# Designing a minibinder for a response regulator receiver domain

A tyrosine stood on a helix at the heart of this site, with a phenylalanine beside it. Aspartates lay to one side of this aromatic pair, and a mixed patch of basic and acidic residues to the other. The target was a response regulator receiver domain-containing protein from Bacteroidota, and the binder was a helical miniprotein of 76 residues. Every structure and outcome described here was predicted by computation, and nothing was measured in the laboratory.

Target sequence: MKRKLNSILLVDDDPDDNFYHQIVINKMNMVNQIDIAANGIEALAYLKKEECVAPDIIFLDLNMPKMNGWEFLEEYKHLGISVKAKVLIVILTTSANPDDIKRAKEIEDVTGFETKPLTKELLREILEQHFQDYL

Starting binder sequence: MSEEDKIEELLKRIISILPENPDEWSDEVLELIYEFLKEMRRQGIDDETIRYFQKLIRRLLEEADEKEEKKEEKSQ

A model of the two together, with the target as the first chain:
């Protein structure tokens, strides 16, 4: 890559998935920093910090305690344009429920809907489709 | 007792691959790690034990990287 992404935010309460996805992303040597939020409340707090540089990608799980992925997306749409214009949101979840896929397609902020686990091939596809200038 | 044998078999495969070829992690190796973690949780192994194995895997990766760096620094 000519340029690495600045950061990726994993929004997922599952410690095994977070551990695995950090390994996969790091093996791609594609990003400077990976941050983790265990639910939607932590993710919103992360994005609202004055000193936070918005992540390039958010991988968002739907099933989380306290604030689930759908509830996070409802709050996220009210964030400032400078944050939202630079952030790619990909839903990453355990199953491809047809109702959830349809619902995700209706949300303007959502770029993709994929099933776990995150693979090197999916990451490469995201880079080619959305970050070609970095390759 | 096949379930306990499956976890042990997966762990042995991971350990044998990680120390020997850290830079050659294929999708197959990564899938073994994922399967190992998920199998432990499926069998009801507690979170503290699963996190111990996560830390062990991370440490093995770090040790392999450190050994490679030291060899390169000492070579002429």
């Amino acid at each position: 890559m000519k340029r690495k992404l600045n950061s990726i935010l994993l929004v997922d309460d599952d410690p095994d998935d977070n551990f695995y996805h950090q390994i996969v992303i790091n093996k791609m040597n594609m990003v400077n920093q990976i941050d983790i939020a265990a639910n939607g409340i932590e993710a919103l707090a992360y994005l609202k910090k004055e000193e936070c540089v918005a992540p390039d990608i958010i991988f968002l799980d739907l099933n989380m305690p306290k604030m689930n992925g759908w509830e996070f997306l409802e709050e996220y749409k009210h964030l400032g344009i400078s944050v939202k214009a630079k952030v790619l949101i990909v839903i990453l979840t355990t199953s491809a429920n047809p109702d959830d896929i349809k619902r995700a397609k209706e949300i303007e902020d959502v770029t993709g809907f994929e099933t776990k686990p995150l693979t090197k091939e999916l990451l490469r596809e995201i880079l080619e489709q959305h970050f070609q200038d970095y390759l | 007792m096949s379930e306990e044998d499956k976890i042990e078999e997966l762990l042995k495969r991971i350990i044998s691959i990680l120390p020997e070829n850290p830079d050659e992690w294929s999708d197959e190796v990564l899938e073994l790690i994922y399967e190992f973690l998920k199998e432990m949780r499926r069998q009801g192994i507690d979170d503290e034990t699963i996190r111990y194995f996560q830390k062990l895997i991370r440490r093995l990766l770090e040790e392999a990287d450190e050994k490679e760096e030291k060899k390169e620094e000492k070579s002429q």

In the starting model, the binder's helix 2 ran across the target's Phe19 and Tyr20 and reached its Asp14, Asp16 and Asp17. Helix 3 also covered target Phe19, while the loop before helix 2 met target Lys27 and Lys120. Each candidate was made by editing the baseline, meaning the best binder so far, and was compared with it.

## Helix 2 and the loop before it

The first candidate, Leu30→Val in helix 2, was built from the starting design and was predicted to be by far the weaker binder. Leu30 had packed against target Tyr20 and Lys120, but with valine the binder could not be placed reliably. Valine is shorter, branches close to the backbone and suits helices less well, so it may have failed to fill the same space.

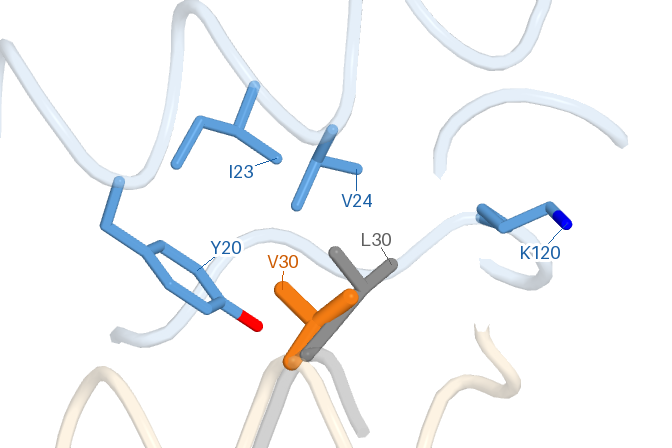
Leu30→Val near target Tyr20, Ile23, Val24 and Lys120, with the old side chain gray, the new one orange and target residues blue. Here and below, any dashes link polar atoms that lie close in one sampled model; the description keeps to bonds found in a majority of the models.

For Asp27→Asn, early in helix 2, predicted binding was stronger than the baseline's. The aspartate had formed a salt bridge with target Lys120, but also lay close to the like charge of target Glu121. Asparagine gave up the bridge and hydrogen-bonded to Glu121, and the binder's Ile33 came to rest on target Tyr20. A neutral amide probably suited this mixed patch because it replaced a repulsion with a favorable contact. This candidate became the baseline.

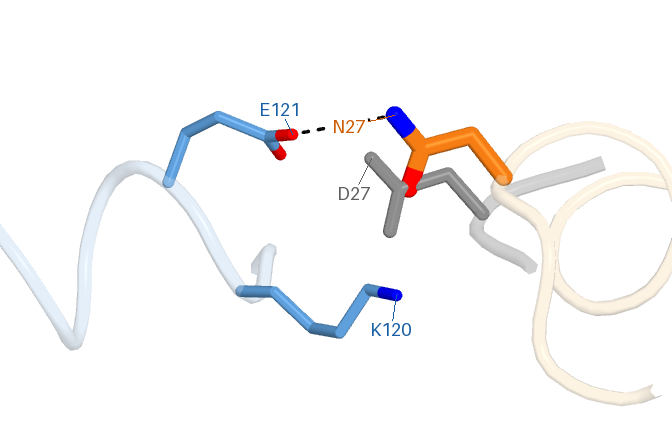
Asp27→Asn beside target Lys120 and Glu121.

With Trp25→Tyr in the loop and Tyr34→Gly in helix 2, the binder appeared in the model to underperform the baseline badly. Trp25 had lain against target Ile23 and Lys27, with a backbone hydrogen bond to Lys120. Tyr34 had hydrogen-bonded to target Asp17 and packed on Tyr20 and Pro117. No dependable complex emerged. Glycine removes a whole side chain and tends to loosen a helix, which made it the likelier cause, although the edits were not separated.

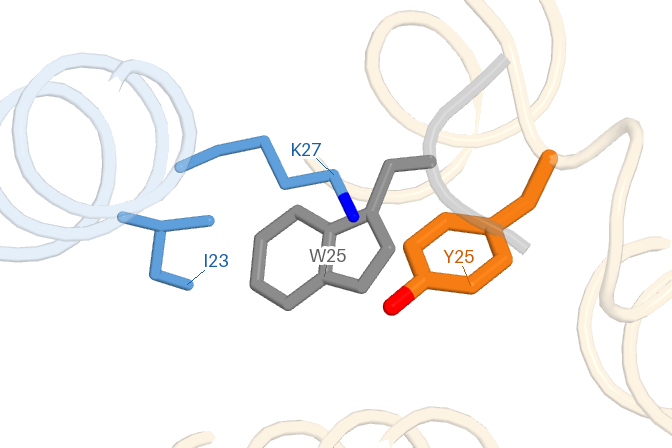
Trp25→Tyr near target Ile23 and Lys27, with the variant laid onto the earlier design's pose.

## Charged side chains on helices 2 and 3

The computed outcome of Asp65→Glu, in helix 3, was essentially no change in engagement of the target. Asp65 had formed a salt bridge with target Lys27, whereas the longer glutamate found no steady partner. That bridge apparently contributed little, as is common for ion pairs exposed to water. The baseline kept its aspartate.

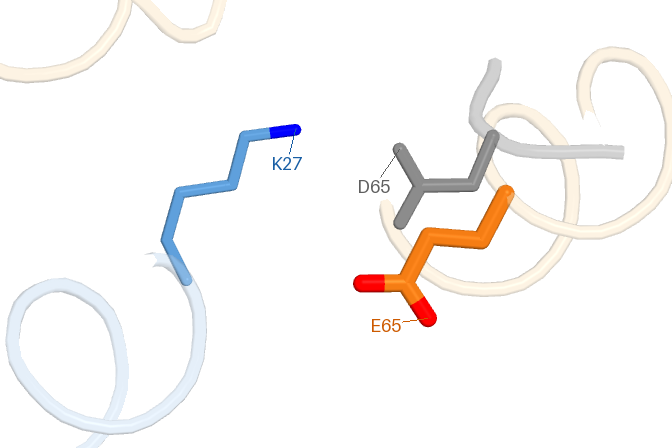
Asp65→Glu near target Lys27.

The Lys38→Arg candidate, edited in helix 2, was modelled as a weaker binder than the baseline. Lys38 had made salt bridges with target Asp14 and Asp17, and arginine held no lasting contact despite carrying the same charge. Its broad, flat guanidinium group may have fitted poorly where lysine's compact amino group could reach both acids.

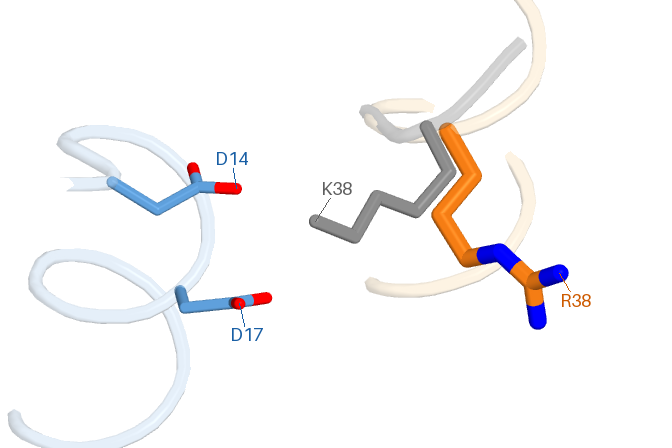
Lys38→Arg beside target Asp14 and Asp17.

## The face over the target's aromatic pair

When Glu31→Ser in helix 2 was combined with Ile57→Tyr in helix 3, predicted binding was much weaker than the baseline's. Position 31 only grazed target Tyr20 with either side chain. Ile57 had packed on target Phe19, which the tyrosine scarcely reached, and the binder's Ile33 lost its contact with Tyr20. A bulky ring at 57 plausibly disturbed the hydrophobic face, but serine's share of the loss remained unknown.

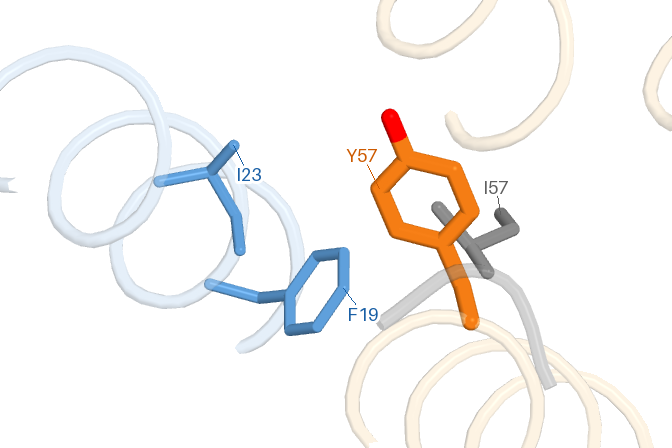
Ile57→Tyr near target Phe19 and Ile23.

With Leu37→Met in helix 2, the binder was expected to roughly match the baseline. Methionine, flexible and similar in size, packed on target Asp16 and Phe19 as leucine had. Elsewhere, the binder's Pro22 gained a backbone hydrogen bond to target Lys27, and its Arg41 packed on target Asp16. Against that, binder Trp25 and Asp65 lost touch with Lys27, and Ile33 with Tyr20. These shifts seemed to cancel, and leucine was retained.

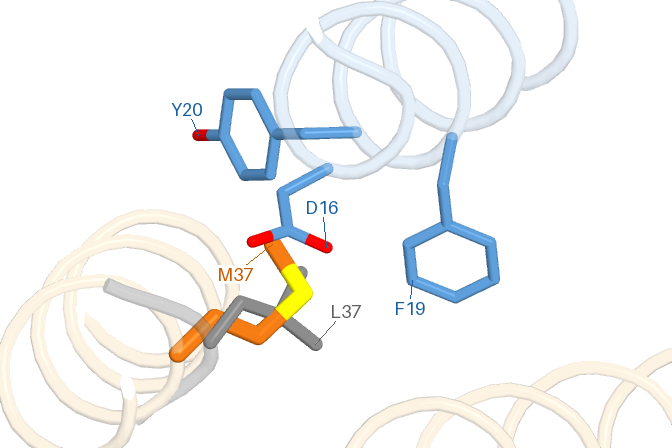
Leu37→Met among target Asp16, Phe19 and Tyr20.

The predicted result of Leu30→Val together with Gln54→Lys, in helix 3, was a large loss. Leu30 had packed on target Tyr20, Val24 and Lys120, with a backbone hydrogen bond to Tyr20, while valine only packed on Tyr20 and Ile23. Gln54 had hydrogen-bonded to target Asp16 and packed on Phe19. Lysine kept that packing, lay against Asp16 in a salt bridge and hydrogen-bonded to the backbone of target Pro15.

The binder also lost the hydrogen bonds from its Trp25 to target Lys120 and its Tyr34 to target Asp17, along with Ile33's packing. Since valine alone had been so costly in the starting design, it was the more probable cause.

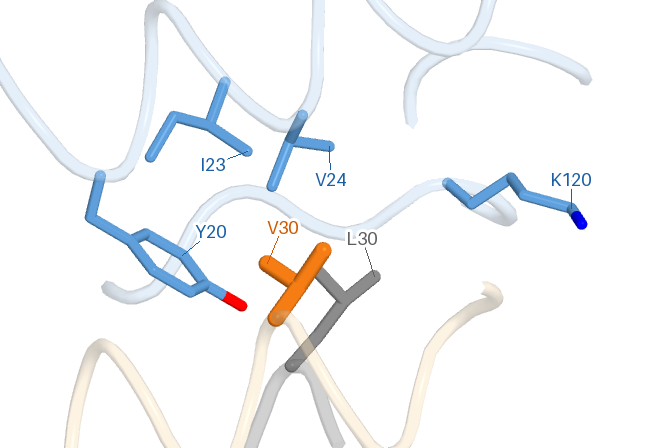
Leu30→Val, in the candidate also carrying Gln54→Lys, near target Tyr20, Ile23, Val24 and Lys120.

A candidate carrying Leu37→Trp and Gln54→Tyr was computed to be much the weaker binder. Both original residues had contacted target Asp16 and Phe19, and after the edits the model found no convincing arrangement of the two proteins. Large rings aimed at the same small patch could have crowded it, though either edit might have been enough.

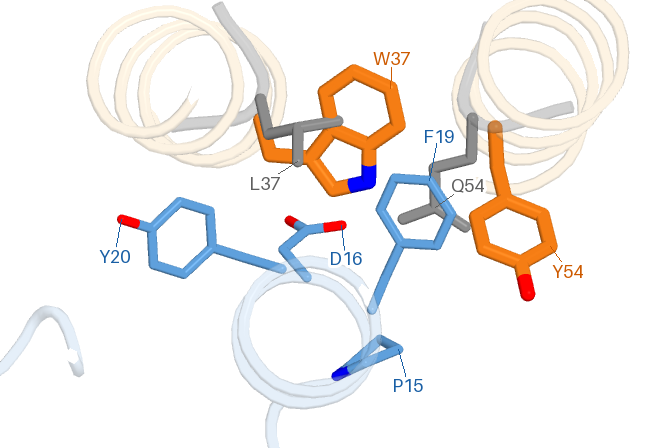
Leu37→Trp and Gln54→Tyr near target Pro15, Asp16, Phe19 and Tyr20.

For Leu30→Phe with Arg41→His, both in helix 2, modelled binding fell far below the baseline's. Phenylalanine kept leucine's packing partners and also reached target Ile23 and Lys27, but the backbone hydrogen bond to Tyr20 disappeared, as did binder Ile33's packing there. Arg41's salt bridge with target Asp16 became a hydrogen bond from the shorter, mostly neutral histidine. The wider reach of phenylalanine did not rescue the pair, and neither edit could be singled out.

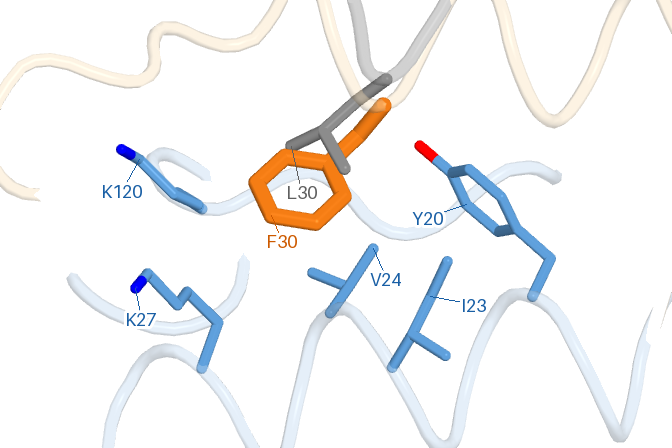
Leu30→Phe among target Tyr20, Ile23, Val24, Lys27 and Lys120.

## The loop and the patch around target Asp16

With Trp25→Tyr and Gln54→Lys in place, the binder was predicted to outbind the baseline. Tyr25 preserved tryptophan's packing on target Lys27 and the backbone hydrogen bond to Lys120, and leaned on Lys120 instead of Ile23. Lys54 replaced glutamine's hydrogen bond to target Asp16 with a salt bridge and packed on Asp16 and Phe19. The binder's Arg41 also settled against Asp16.

Added positive charge plausibly suited this acidic patch, but the gain belonged to the pair, and both edits entered the baseline. Each had appeared earlier in a poorly ranked candidate, which strengthened the case against their partners then, Gly34 and Val30.

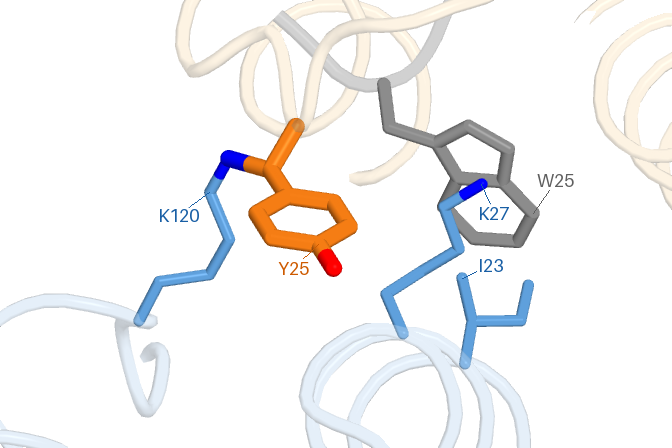
Trp25→Tyr beside target Ile23, Lys27 and Lys120.

The outcome of Arg41→Ile was a large predicted loss of engagement. Isoleucine still packed on target Asp16 but could not form arginine's salt bridge, and the hydrogen bond from binder Tyr34 to target Asp17 also vanished. This single edit suggested that position 41 needed its positive charge, consistent with the earlier histidine candidate.

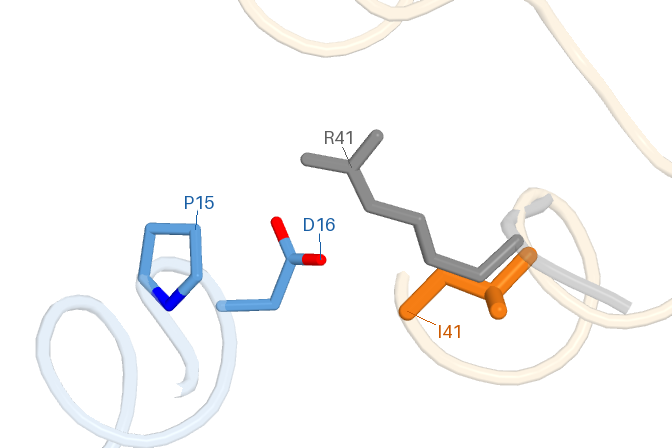
Arg41→Ile near target Pro15 and Asp16.

The candidate built with Asn27→Arg and Leu37→His was expected to bind far more weakly than the baseline. Asn27 had hydrogen-bonded to target Glu121, and Leu37 had packed on target Phe19. The edited binder had no trustworthy pose to inspect. Arginine brought a positive charge near target Lys120, and histidine put a polar ring into a hydrophobic contact, so either could have contributed.

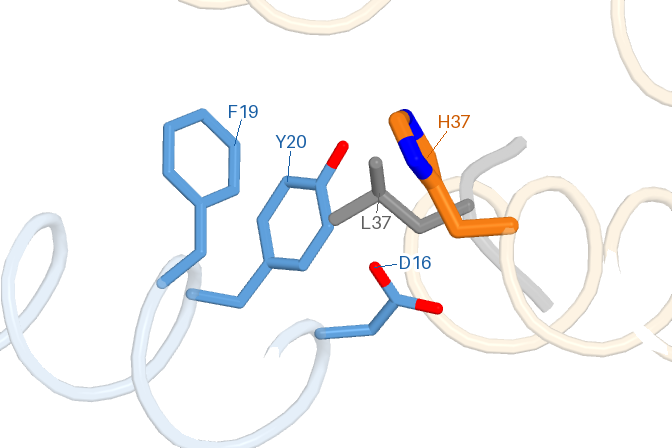
Leu37→His near target Asp16, Phe19 and Tyr20.

## Positions along the three helices

For Lys70→Arg, late in helix 3, computed binding was on par with the baseline's. Neither side chain made steady contact with the target, and exchanging basic residues away from the interface apparently mattered little. The edit was not kept.

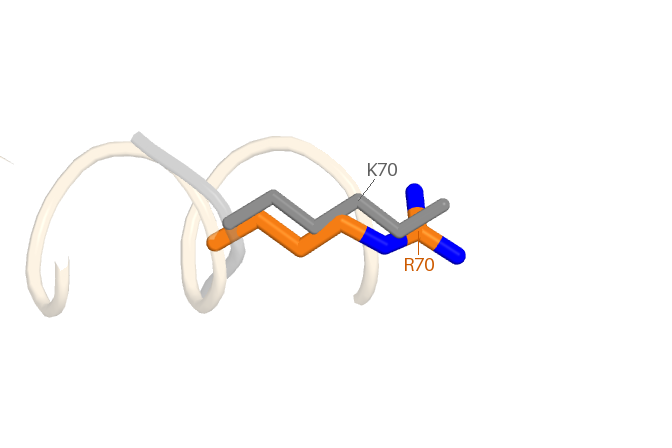
Lys70→Arg, with no target residue close enough to be drawn.

With Val29→Leu in helix 2, the binder appeared in the prediction to outbind the baseline. Neither residue had a stable contact with the target, yet the nearby loop gained several interactions. Binder Pro22 formed a backbone hydrogen bond to target Lys27, and binder Glu24 made salt bridges with target Lys120 and Arg124, while binder Leu30 stopped packing on Lys120. Leucine favors helices more than valine does and may have helped position the loop indirectly. This candidate became the baseline.

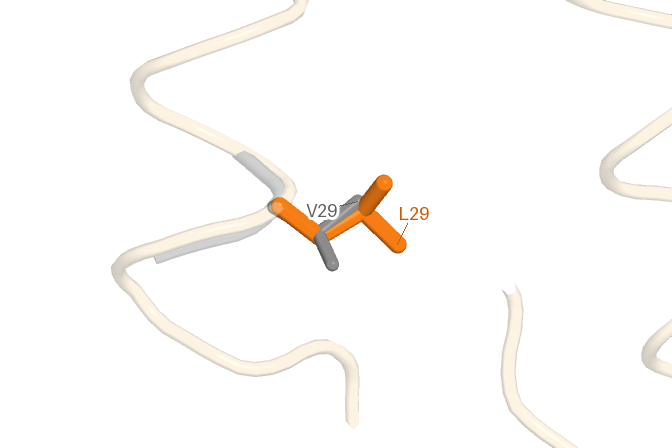
Val29→Leu, with no target residue near enough to be shown.

The modelled effect of Glu3→Asp, at the start of helix 1, was no appreciable change. The edit shortened an acidic side chain that had no steady target contact before or afterward, and the baseline stayed as it was.

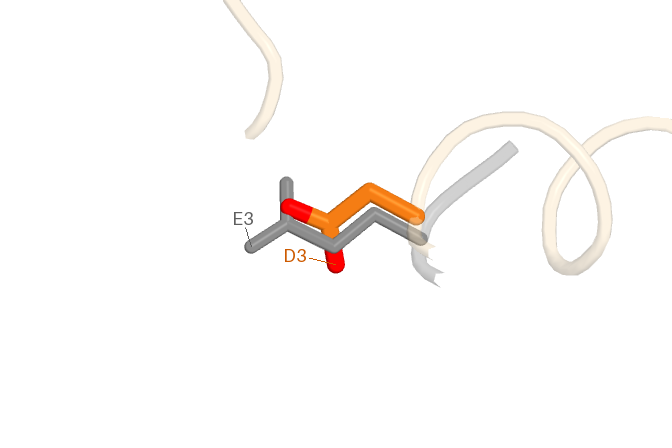
Glu3→Asp, with no target residue within drawing range.

The candidate carrying Asn27→Arg alone was predicted to be weaker than the baseline. Asparagine's hydrogen bond to target Glu121 was lost, and arginine found no steady partner. Binder Leu30 regained its packing on target Lys120, but the loop lost the links from its Pro22 to target Lys27 and its Glu24 to Lys120. With opposite target charges side by side, a small neutral amide seemed to fit better than either aspartate or arginine. The loss was milder than with Leu37→His added, hinting that histidine had done harm too, although the baselines differed.

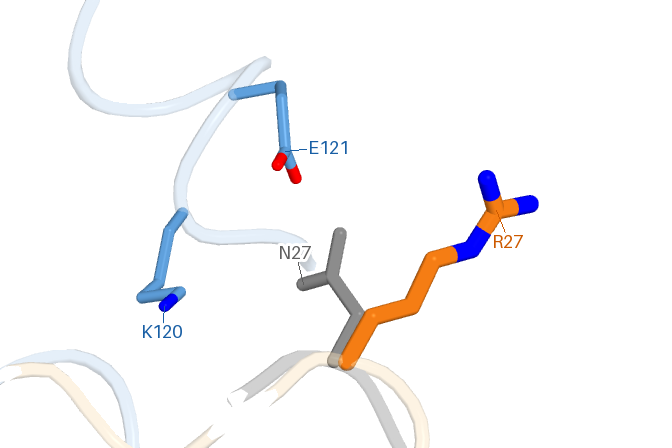
Asn27→Arg beside target Lys120 and Glu121.

## The whole interface

The best design carried Trp25→Tyr, Asp27→Asn, Val29→Leu and Gln54→Lys. It was predicted to bind far better than the starting design, with a confidently modelled interface.

Final binder sequence: MSEEDKIEELLKRIISILPENPDEYSNELLELIYEFLKEMRRQGIDDETIRYFKKLIRRLLEEADEKEEKKEEKSQ

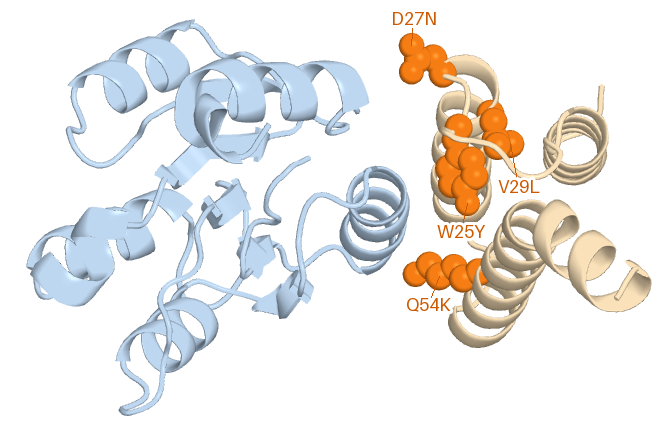
The final complex, with the target pale blue, the binder pale orange and the side chains that differ from the start as orange spheres.

Over the target's Phe19 and Tyr20, the predictions favored medium-sized hydrophobic side chains: Leu30, Ile33, Leu37 and Ile57 of the binder, with methionine tolerated at 37. Binder Tyr34 added both packing and a hydrogen bond to target Asp17. Valine at 30 was strongly disfavored, and candidates with glycine at 34 or new rings at 30, 37, 54 or 57 fared poorly, though always alongside another edit.

At the target's aspartates, the predictions favored well-placed positive charges on the binder: lysine rather than arginine at 38, arginine at 41 and, as part of a paired edit, lysine at 54. Near target Lys120 and Glu121, they favored neutral asparagine at binder position 27, leucine at 29, and a loop presenting Glu24 and Tyr25 to the target's basic residues. The changes to avoid were those that stripped charge from the binder opposite the aspartates, put a charge at its position 27 or disturbed its close fit over the aromatic pair.